Tuning an antibody Fv against an HPt domain-containing protein

The target is an HPt domain-containing protein from Oscillospiraceae: MDSDALLAALPQTGVAVSEALNRFMGNQELYLSFLLRLPQAMELPAIRQALQQQQADVFYTKIHNLKGLSGNLSLLPIAQLSQQLLEEYREHGLNHPQRLESILQQIDAAAAPLIQLLKQYGAVFPQGGPL

Starting Fv, with heavy (H:) and light (L:) chains each numbered sequentially: VH: DVQLQESGPSLVKPSQTLSLTCSVTGDSITTGKWSWIRKFPGNRLEYMGYVLGPTFTRYNPSLKSRISITRDTSKNQYYLDLNSVTTEDTATYYCANLLKDYWGQGTLVTVSA VL: DIVLTQSPATLSVTPGNSVSLSCRASQSIYKFLHWYQQKSHESPRLLIKAASIRESGIPSRFSGSGSGTDFTLSINSVETEDFGMYFCQQVYDEPWTFGGGTKLEIK

Predicted structure:
Amino acid sequence: MDSDALLAALPQTGVAVSEALNRFMGNQELYLSFLLRLPQAMELPAIRQALQQQQADVFYTKIHNLKGLSGNLSLLPIAQLSQQLLEEYREHGLNHPQRLESILQQIDAAAAPLIQLLKQYGAVFPQGGPL
Amino acid sequence: DVQLQESGPSLVKPSQTLSLTCSVTGDSITTGKWSWIRKFPGNRLEYMGYVLGPTFTRYNPSLKSRISITRDTSKNQYYLDLNSVTTEDTATYYCANLLKDYWGQGTLVTVSA
Amino acid sequence: DIVLTQSPATLSVTPGNSVSLSCRASQSIYKFLHWYQQKSHESPRLLIKAASIRESGIPSRFSGSGSGTDFTLSINSVETEDFGMYFCQQVYDEPWTFGGGTKLEIK
């Protein structure tokens, strides 16, 4: 997939490209370089592991980082859900784990179109690595 | 194959709520961005808004608080509600997923007394 | 809102000839522009994405060019099946907007 095609498809995954490009000073290549790292940078498996093991400080640190990452890359649905995750944690800690997991499942669903799009970009441009 | 089908009334009176259903077969609405778009007489297209995931929605500011887009994943359907309609809301309404170029066939809704 | 101005509003052409359709944006949208075709009684169909990238299954006689504010859809050797409406759409900034359309009709 051409990088122009990837960029033009991002709005359909809930990415606010105008906000992102303004923040990156119009540098599309730099913005894409951060997006290519997104699946690893989100650390969703580690967030779930911290929840399952009731590691409150680890859980908080990681969801706070997820909110920052999604905000900096203008991933609007993920940023909104991450904020909800933070609000639930701040009010109830890990005492409502089914509610926290429900929000994490919504993050999976919101991220899926973007992750699939990024895989197609990697498959078209043979960058290697598991997709 | 994926199909989108709009359904709902073809005639609505002014001040009422226009309610449309998009039934999706061949793909799941659980993920992705599911939109409503309308075409006015004279061929002007307007992007109305979308739902992405269970709670993320964005609407064209021109529609203000009149619009609501919701979904029911158990039926694989999503919905348009447009309240307080006027004759200016007469249009052909399409449901769509633009990333995948999925479009319904369109349904003409006439708003008249 | 980003305004897209399409010209001409109507373009009459004899099949076999080539045409160019214009779309001009009120501000730079980089290459965040798509072209759609809509024939009578049909839903729109994506032709060109990202200003210049032909969608799968679209005949090679369709091509797109431009970036920033000025964009062109070209149809080389128009065929009778090509008559209908053509719309550009920007996806740079919400709300996403469409151009007013160009009607391509037989001369």

All structures and binding outcomes here are computed predictions, untested by experiment.

1. With H:Phe56 to Ser and L:Phe32 to Met, computed binding goes down. The H:Phe56 ring covers target Leu76, Pro77 and Gln80, whereas serine only grazes Pro77. L:Met32 keeps target Leu7, Ala8 and Val17 and trades Leu21 for Pro11. Lost aromatic packing is a likely cause, though neither substitution is tested alone.

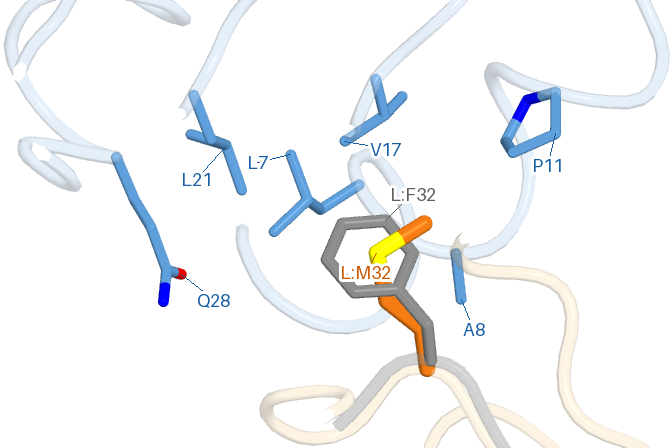
L:Phe32 to Met, old side chain gray and new orange, with target Leu7, Ala8, Pro11, Val17 and Leu21 in blue. Throughout, dashed lines are the polar contacts of just the one model drawn; a bond that most other predictions lack is treated as absent in the text.

2. L:Tyr30 to Gln and L:Ala50 to Phe bring a large predicted loss against the start. Originally the tyrosine rests on target Leu21 and the alanine on Asp4. A phenyl ring may crowd the helix carrying Asp4, but the variant has no reliable bound model to confirm this.

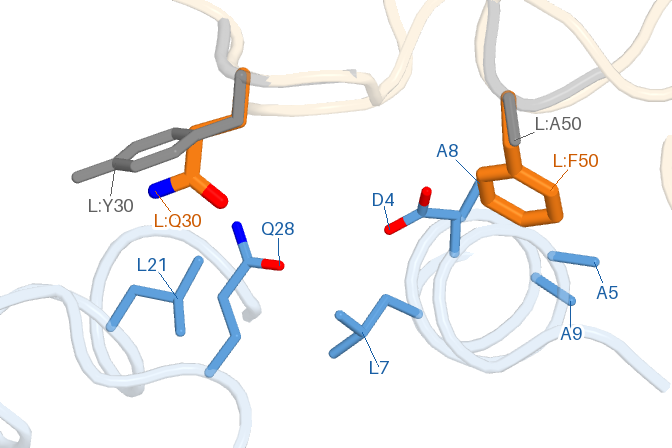
L:Ala50 to Phe and L:Tyr30 to Gln, overlaid on the earlier pose, near target Asp4, Ala5 and Leu21.

3. Combining L:Tyr30 to Leu with L:Asp93 to Phe scores far below the start. The aspartate hydrogen-bonds to target Ser18, which a phenylalanine side chain cannot do. The variant's placement is uncertain, so whether leucine still reaches target Leu21 is unknown.

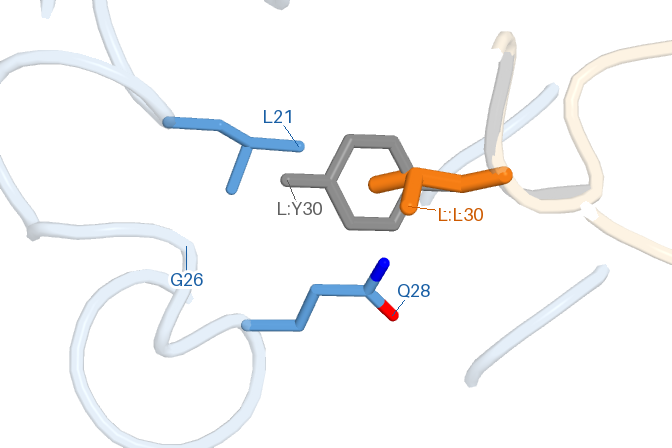
L:Tyr30 to Leu, overlaid on the earlier pose, beside target Leu21, Gly26 and Gln28.

4. H:Gly32 to Val and L:Phe32 to Trp are predicted to impair binding severely. The glycine just brushes target Pro113, while the phenylalanine lies among Leu7, Ala8, Val17 and Leu21. Both replacements add bulk, which suggests crowding, although no dependable complex emerges.

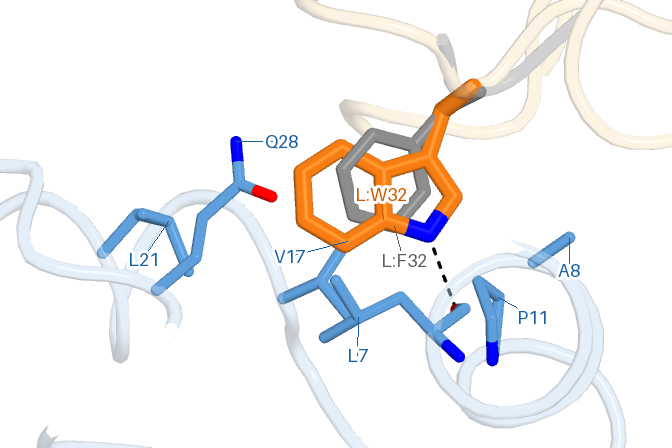
L:Phe32 to Trp among target Leu7, Ala8, Val17 and Leu21.

5. After L:Ile53 to Leu and L:Tyr92 to Lys, computed binding falls sharply. One substitution reshapes a side chain touching target Asp2, Asp4 and Ala5; the other replaces a ring against Ser18 with a flexible cation. Without a trustworthy pose, the cause stays open.

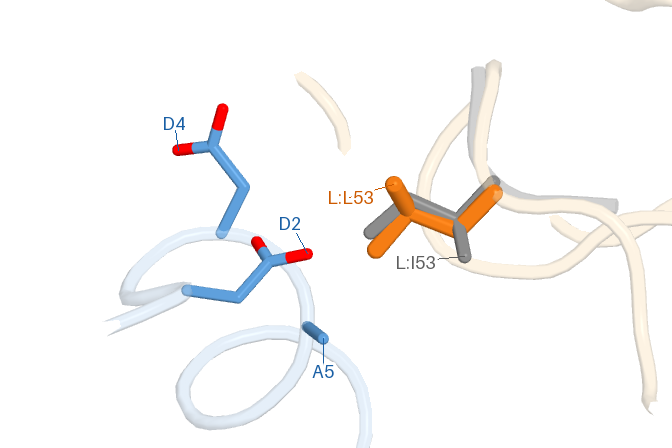
L:Ile53 to Leu beside target Asp2, Asp4 and Ala5.

6. H:Leu52 to Pro with H:Phe56 to Ile gives a large predicted loss. Both original residues lean on target Pro77. Proline may distort CDR-H2, and isoleucine lacks the ring's broad face, but the new contacts cannot be modelled reliably.

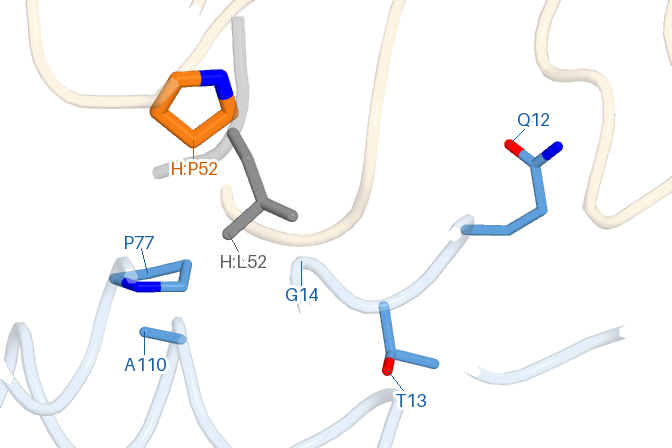
H:Leu52 to Pro, overlaid on the earlier pose, near target Thr13, Gly14 and Pro77.

7. The pair H:Pro54 to Met and L:Tyr92 to Asp scores far below the start. It removes a rigid residue against target Gln106 and the ring against Ser18. No clear binding mode results, and either a loosened loop or lost packing could be responsible.

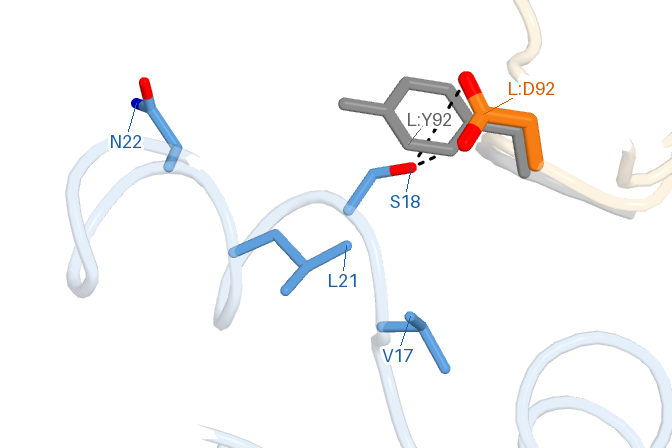
L:Tyr92 to Asp near target Val17, Ser18, Leu21 and Asn22.

8. H:Leu52 to Met and H:Leu99 to His lower computed binding. Methionine meets target Thr13 and Gly14 in place of Pro77, while histidine keeps the contact with Gln12. Some light-chain packing on target Asp2 and Asp4 also disappears. Leaving the nonpolar Pro77 ring may contribute to the loss.

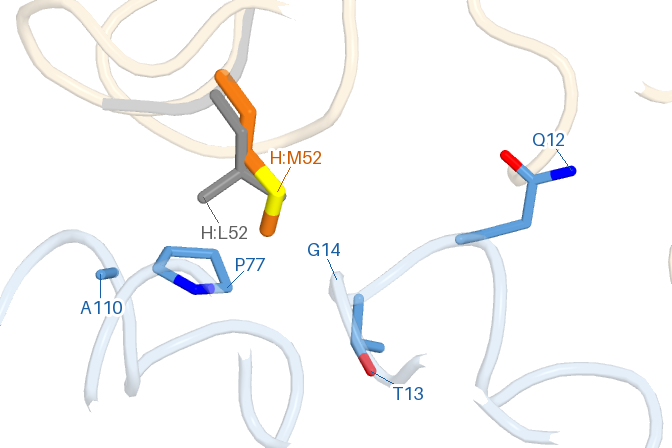
H:Leu52 to Met with target Thr13, Gly14 and Pro77.

9. With H:Thr31 to Met and L:Tyr92 to Ser, predicted binding drops steeply, and the start remains the best design so far. The threonine fits against target Ala109 and Ala112, where methionine may be too long, and serine offers Ser18 less surface than tyrosine. The variant cannot be placed with confidence.

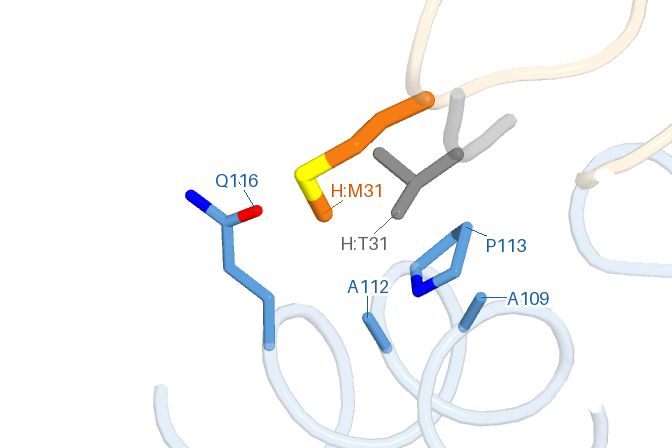
H:Thr31 to Met beside target Ala109, Ala112 and Pro113.

10. L:Phe32 to Val and L:Ile53 to Val produce a predicted gain, and both are carried forward. L:Val32 holds target Leu7 and Ala8 but gives up Val17 and Leu21. L:Val53 only skims target Ala5, and L:Ala50 leaves Asp4. These reduced contacts do not explain the gain, though smaller side chains might let the target helix sit more comfortably.

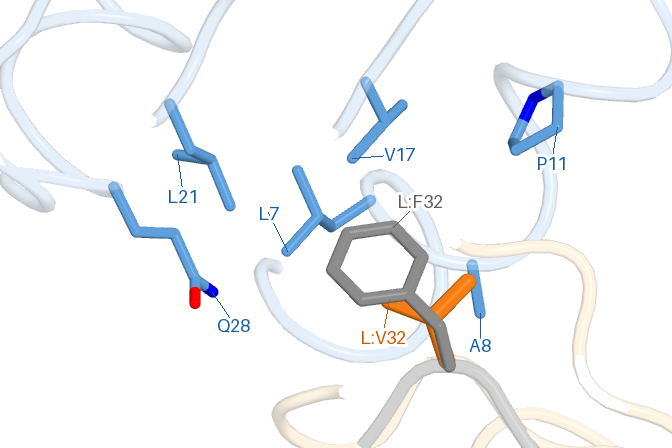
L:Phe32 to Val among target Leu7, Ala8, Val17 and Leu21.

11. H:Lys33 to Arg and H:Arg58 to Pro leave computed binding about level with the step 10 design, so neither is kept. Like lysine, H:Arg33 hydrogen-bonds to the target's Pro11 backbone and lies against Gln12. H:Pro58 forfeits only a marginal touch on target Leu76, consistent with little change.

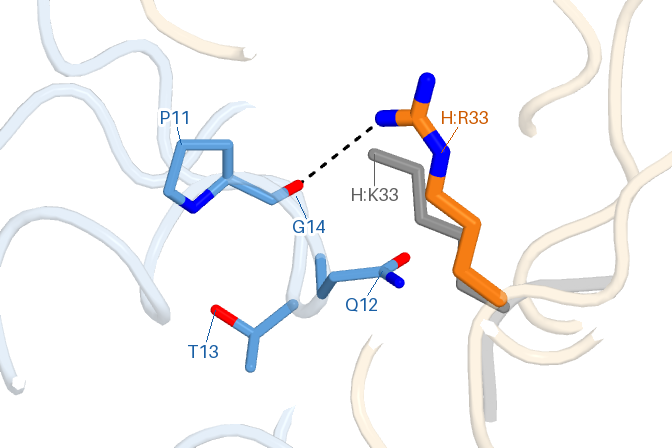
H:Lys33 to Arg next to target Pro11 and Gln12.

12. With H:Leu52 to Tyr and L:Trp96 to Phe, computed binding goes up, making this the best design so far. Tyrosine retains the leucine's current contacts, target Thr13 and Pro77, adds Gly14 and Ala110, and hydrogen-bonds to the backbones of Thr13 and Ala110. L:Phe96 keeps target Pro11 but loses Gln12. A ring with a polar tip plausibly suits this mix of nonpolar surface and available backbone, though the credit cannot be divided between the substitutions.

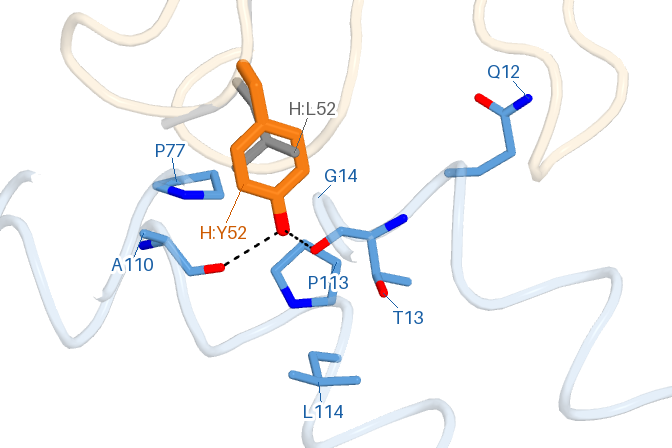
H:Leu52 to Tyr among target Thr13, Gly14, Pro77 and Ala110.

13. H:Leu99 to Val plus L:Tyr30 to Val scores far below the step 12 design. H:Val99 still touches target Gln12, but L:Val30 meets Leu7 instead of Leu21. Farther away, H:Thr31 loses target Ala109 and Pro113, and H:Tyr52 loses Gly14, suggesting that the shorter side chains shift how the Fv sits.

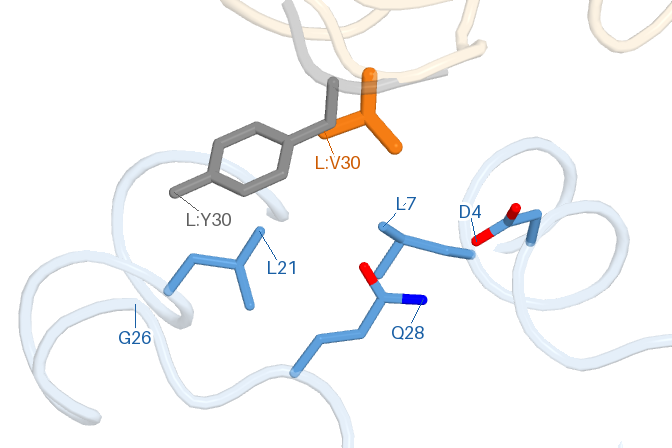
L:Tyr30 to Val near target Leu7, Leu21 and Gln28.

14. H:Gly32 to Tyr and H:Leu98 to Phe are predicted to impair binding greatly. The original residues make only glancing contact with target Pro113 and Gln12, respectively. Aromatic rings here might disturb the antibody's own loops, but there is no reliable complex to inspect.

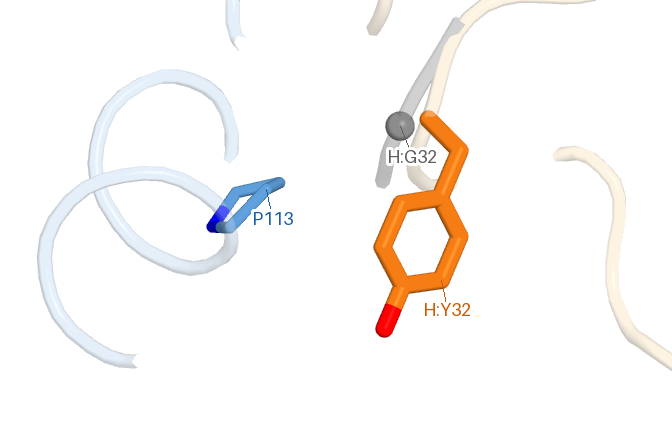
H:Gly32 to Tyr beside target Pro113.

15. L:Tyr30 to Met with L:Phe96 to Lys brings a large predicted loss. The rings against target Leu21 and Pro11 both go, and the binding mode becomes uncertain. Burying a charged lysine against the nonpolar proline would probably be costly.

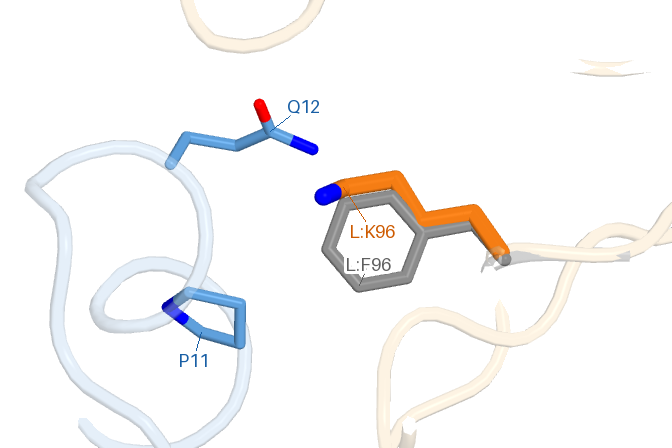
L:Phe96 to Lys, overlaid on the earlier pose, near target Pro11 and Gln12.

16. Pairing H:Lys33 to Asn with L:Tyr30 to Arg scores above the step 12 design, and both are kept. Arginine preserves the packing on target Leu21 and adds hydrogen bonds to Gln28 and the Gly26 backbone. Asparagine gives up the bond to the target's Pro11 backbone and scarcely reaches Pro11 or Gln12, while H:Tyr52 trades Gly14 for Pro113. Arginine's long stem and polar tip may outweigh the lost bond, though its effect is not isolated.

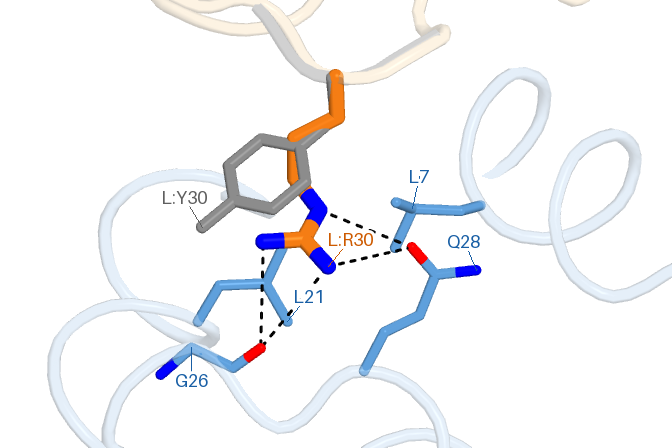
L:Tyr30 to Arg with target Leu21, Gly26 and Gln28.

17. After H:Tyr52 to Val and L:Ala50 to Ile, computed binding falls far below that of the step 16 design. Valine touches only target Thr13, losing the backbone hydrogen bonds and the packing on Pro77, Ala110 and Pro113. Isoleucine meets target Ala5, as the alanine does by this stage. H:Thr31 also leaves target Ala109 and Pro113, and L:Arg30 leaves Leu21. Removing the tyrosine seems the likelier cause, but the bulkier L:Ile50 may contribute.

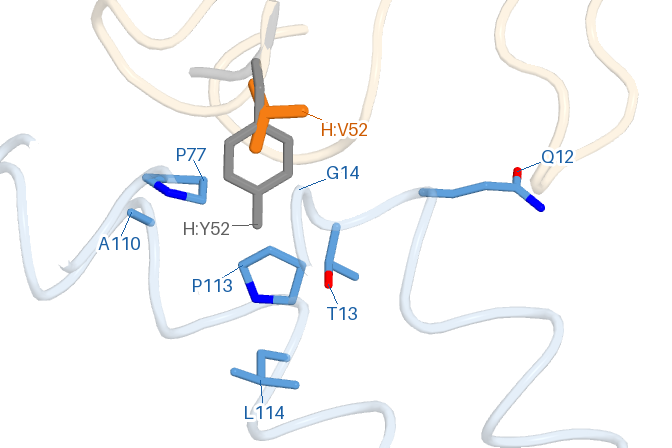
H:Tyr52 to Val among target Thr13, Pro77, Ala110 and Pro113.

The best design overall comes from step 16, with a confidently modelled interface and predicted binding far above the start. It carries H:Lys33 to Asn, H:Leu52 to Tyr, L:Tyr30 to Arg, L:Phe32 to Val, L:Ile53 to Val and L:Trp96 to Phe.

Final sequence: VH: DVQLQESGPSLVKPSQTLSLTCSVTGDSITTGNWSWIRKFPGNRLEYMGYVYGPTFTRYNPSLKSRISITRDTSKNQYYLDLNSVTTEDTATYYCANLLKDYWGQGTLVTVSA VL: DIVLTQSPATLSVTPGNSVSLSCRASQSIRKVLHWYQQKSHESPRLLIKAASVRESGIPSRFSGSGSGTDFTLSINSVETEDFGMYFCQQVYDEPFTFGGGTKLEIK

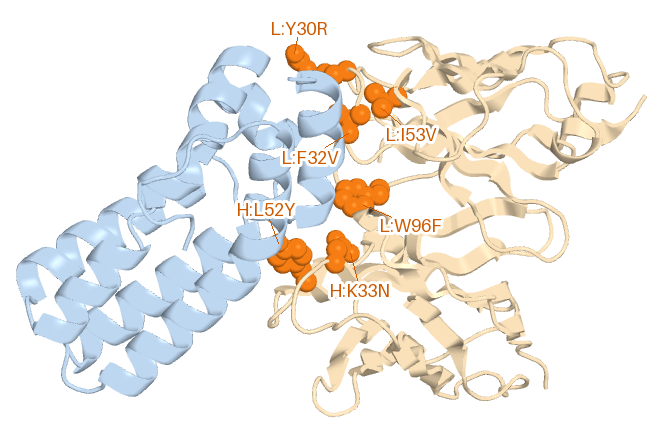
The whole final complex, target pale blue and binder pale orange, with side chains that differ from the start as orange spheres.

Against this target, the predictions favor side chains that both pack and hydrogen-bond: tyrosine at H:52, bridging target Thr13, Pro77 and Ala110, and arginine at L:30, reaching across Leu21 to Gly26 and Gln28. They favor compact valines at L:32 and L:53, beside the target helix bearing Ala5 and Ala8. The best model also has aromatic rings at H:56 against target Leu76 and Pro77, at L:92 against Val17 and Ser18, and at L:96 against Pro11. Its polar contacts include a salt bridge from L:Lys31 to target Asp4 and a hydrogen bond from L:Asp93 to Ser18.

The predictions disfavor variants that add bulk at H:32 or L:50, remove the rings at H:52, H:56, L:92 or L:96, or put glutamine, leucine, valine or methionine at L:30. Because the substitutions are all tested in pairs, each preference at a single position remains an inference.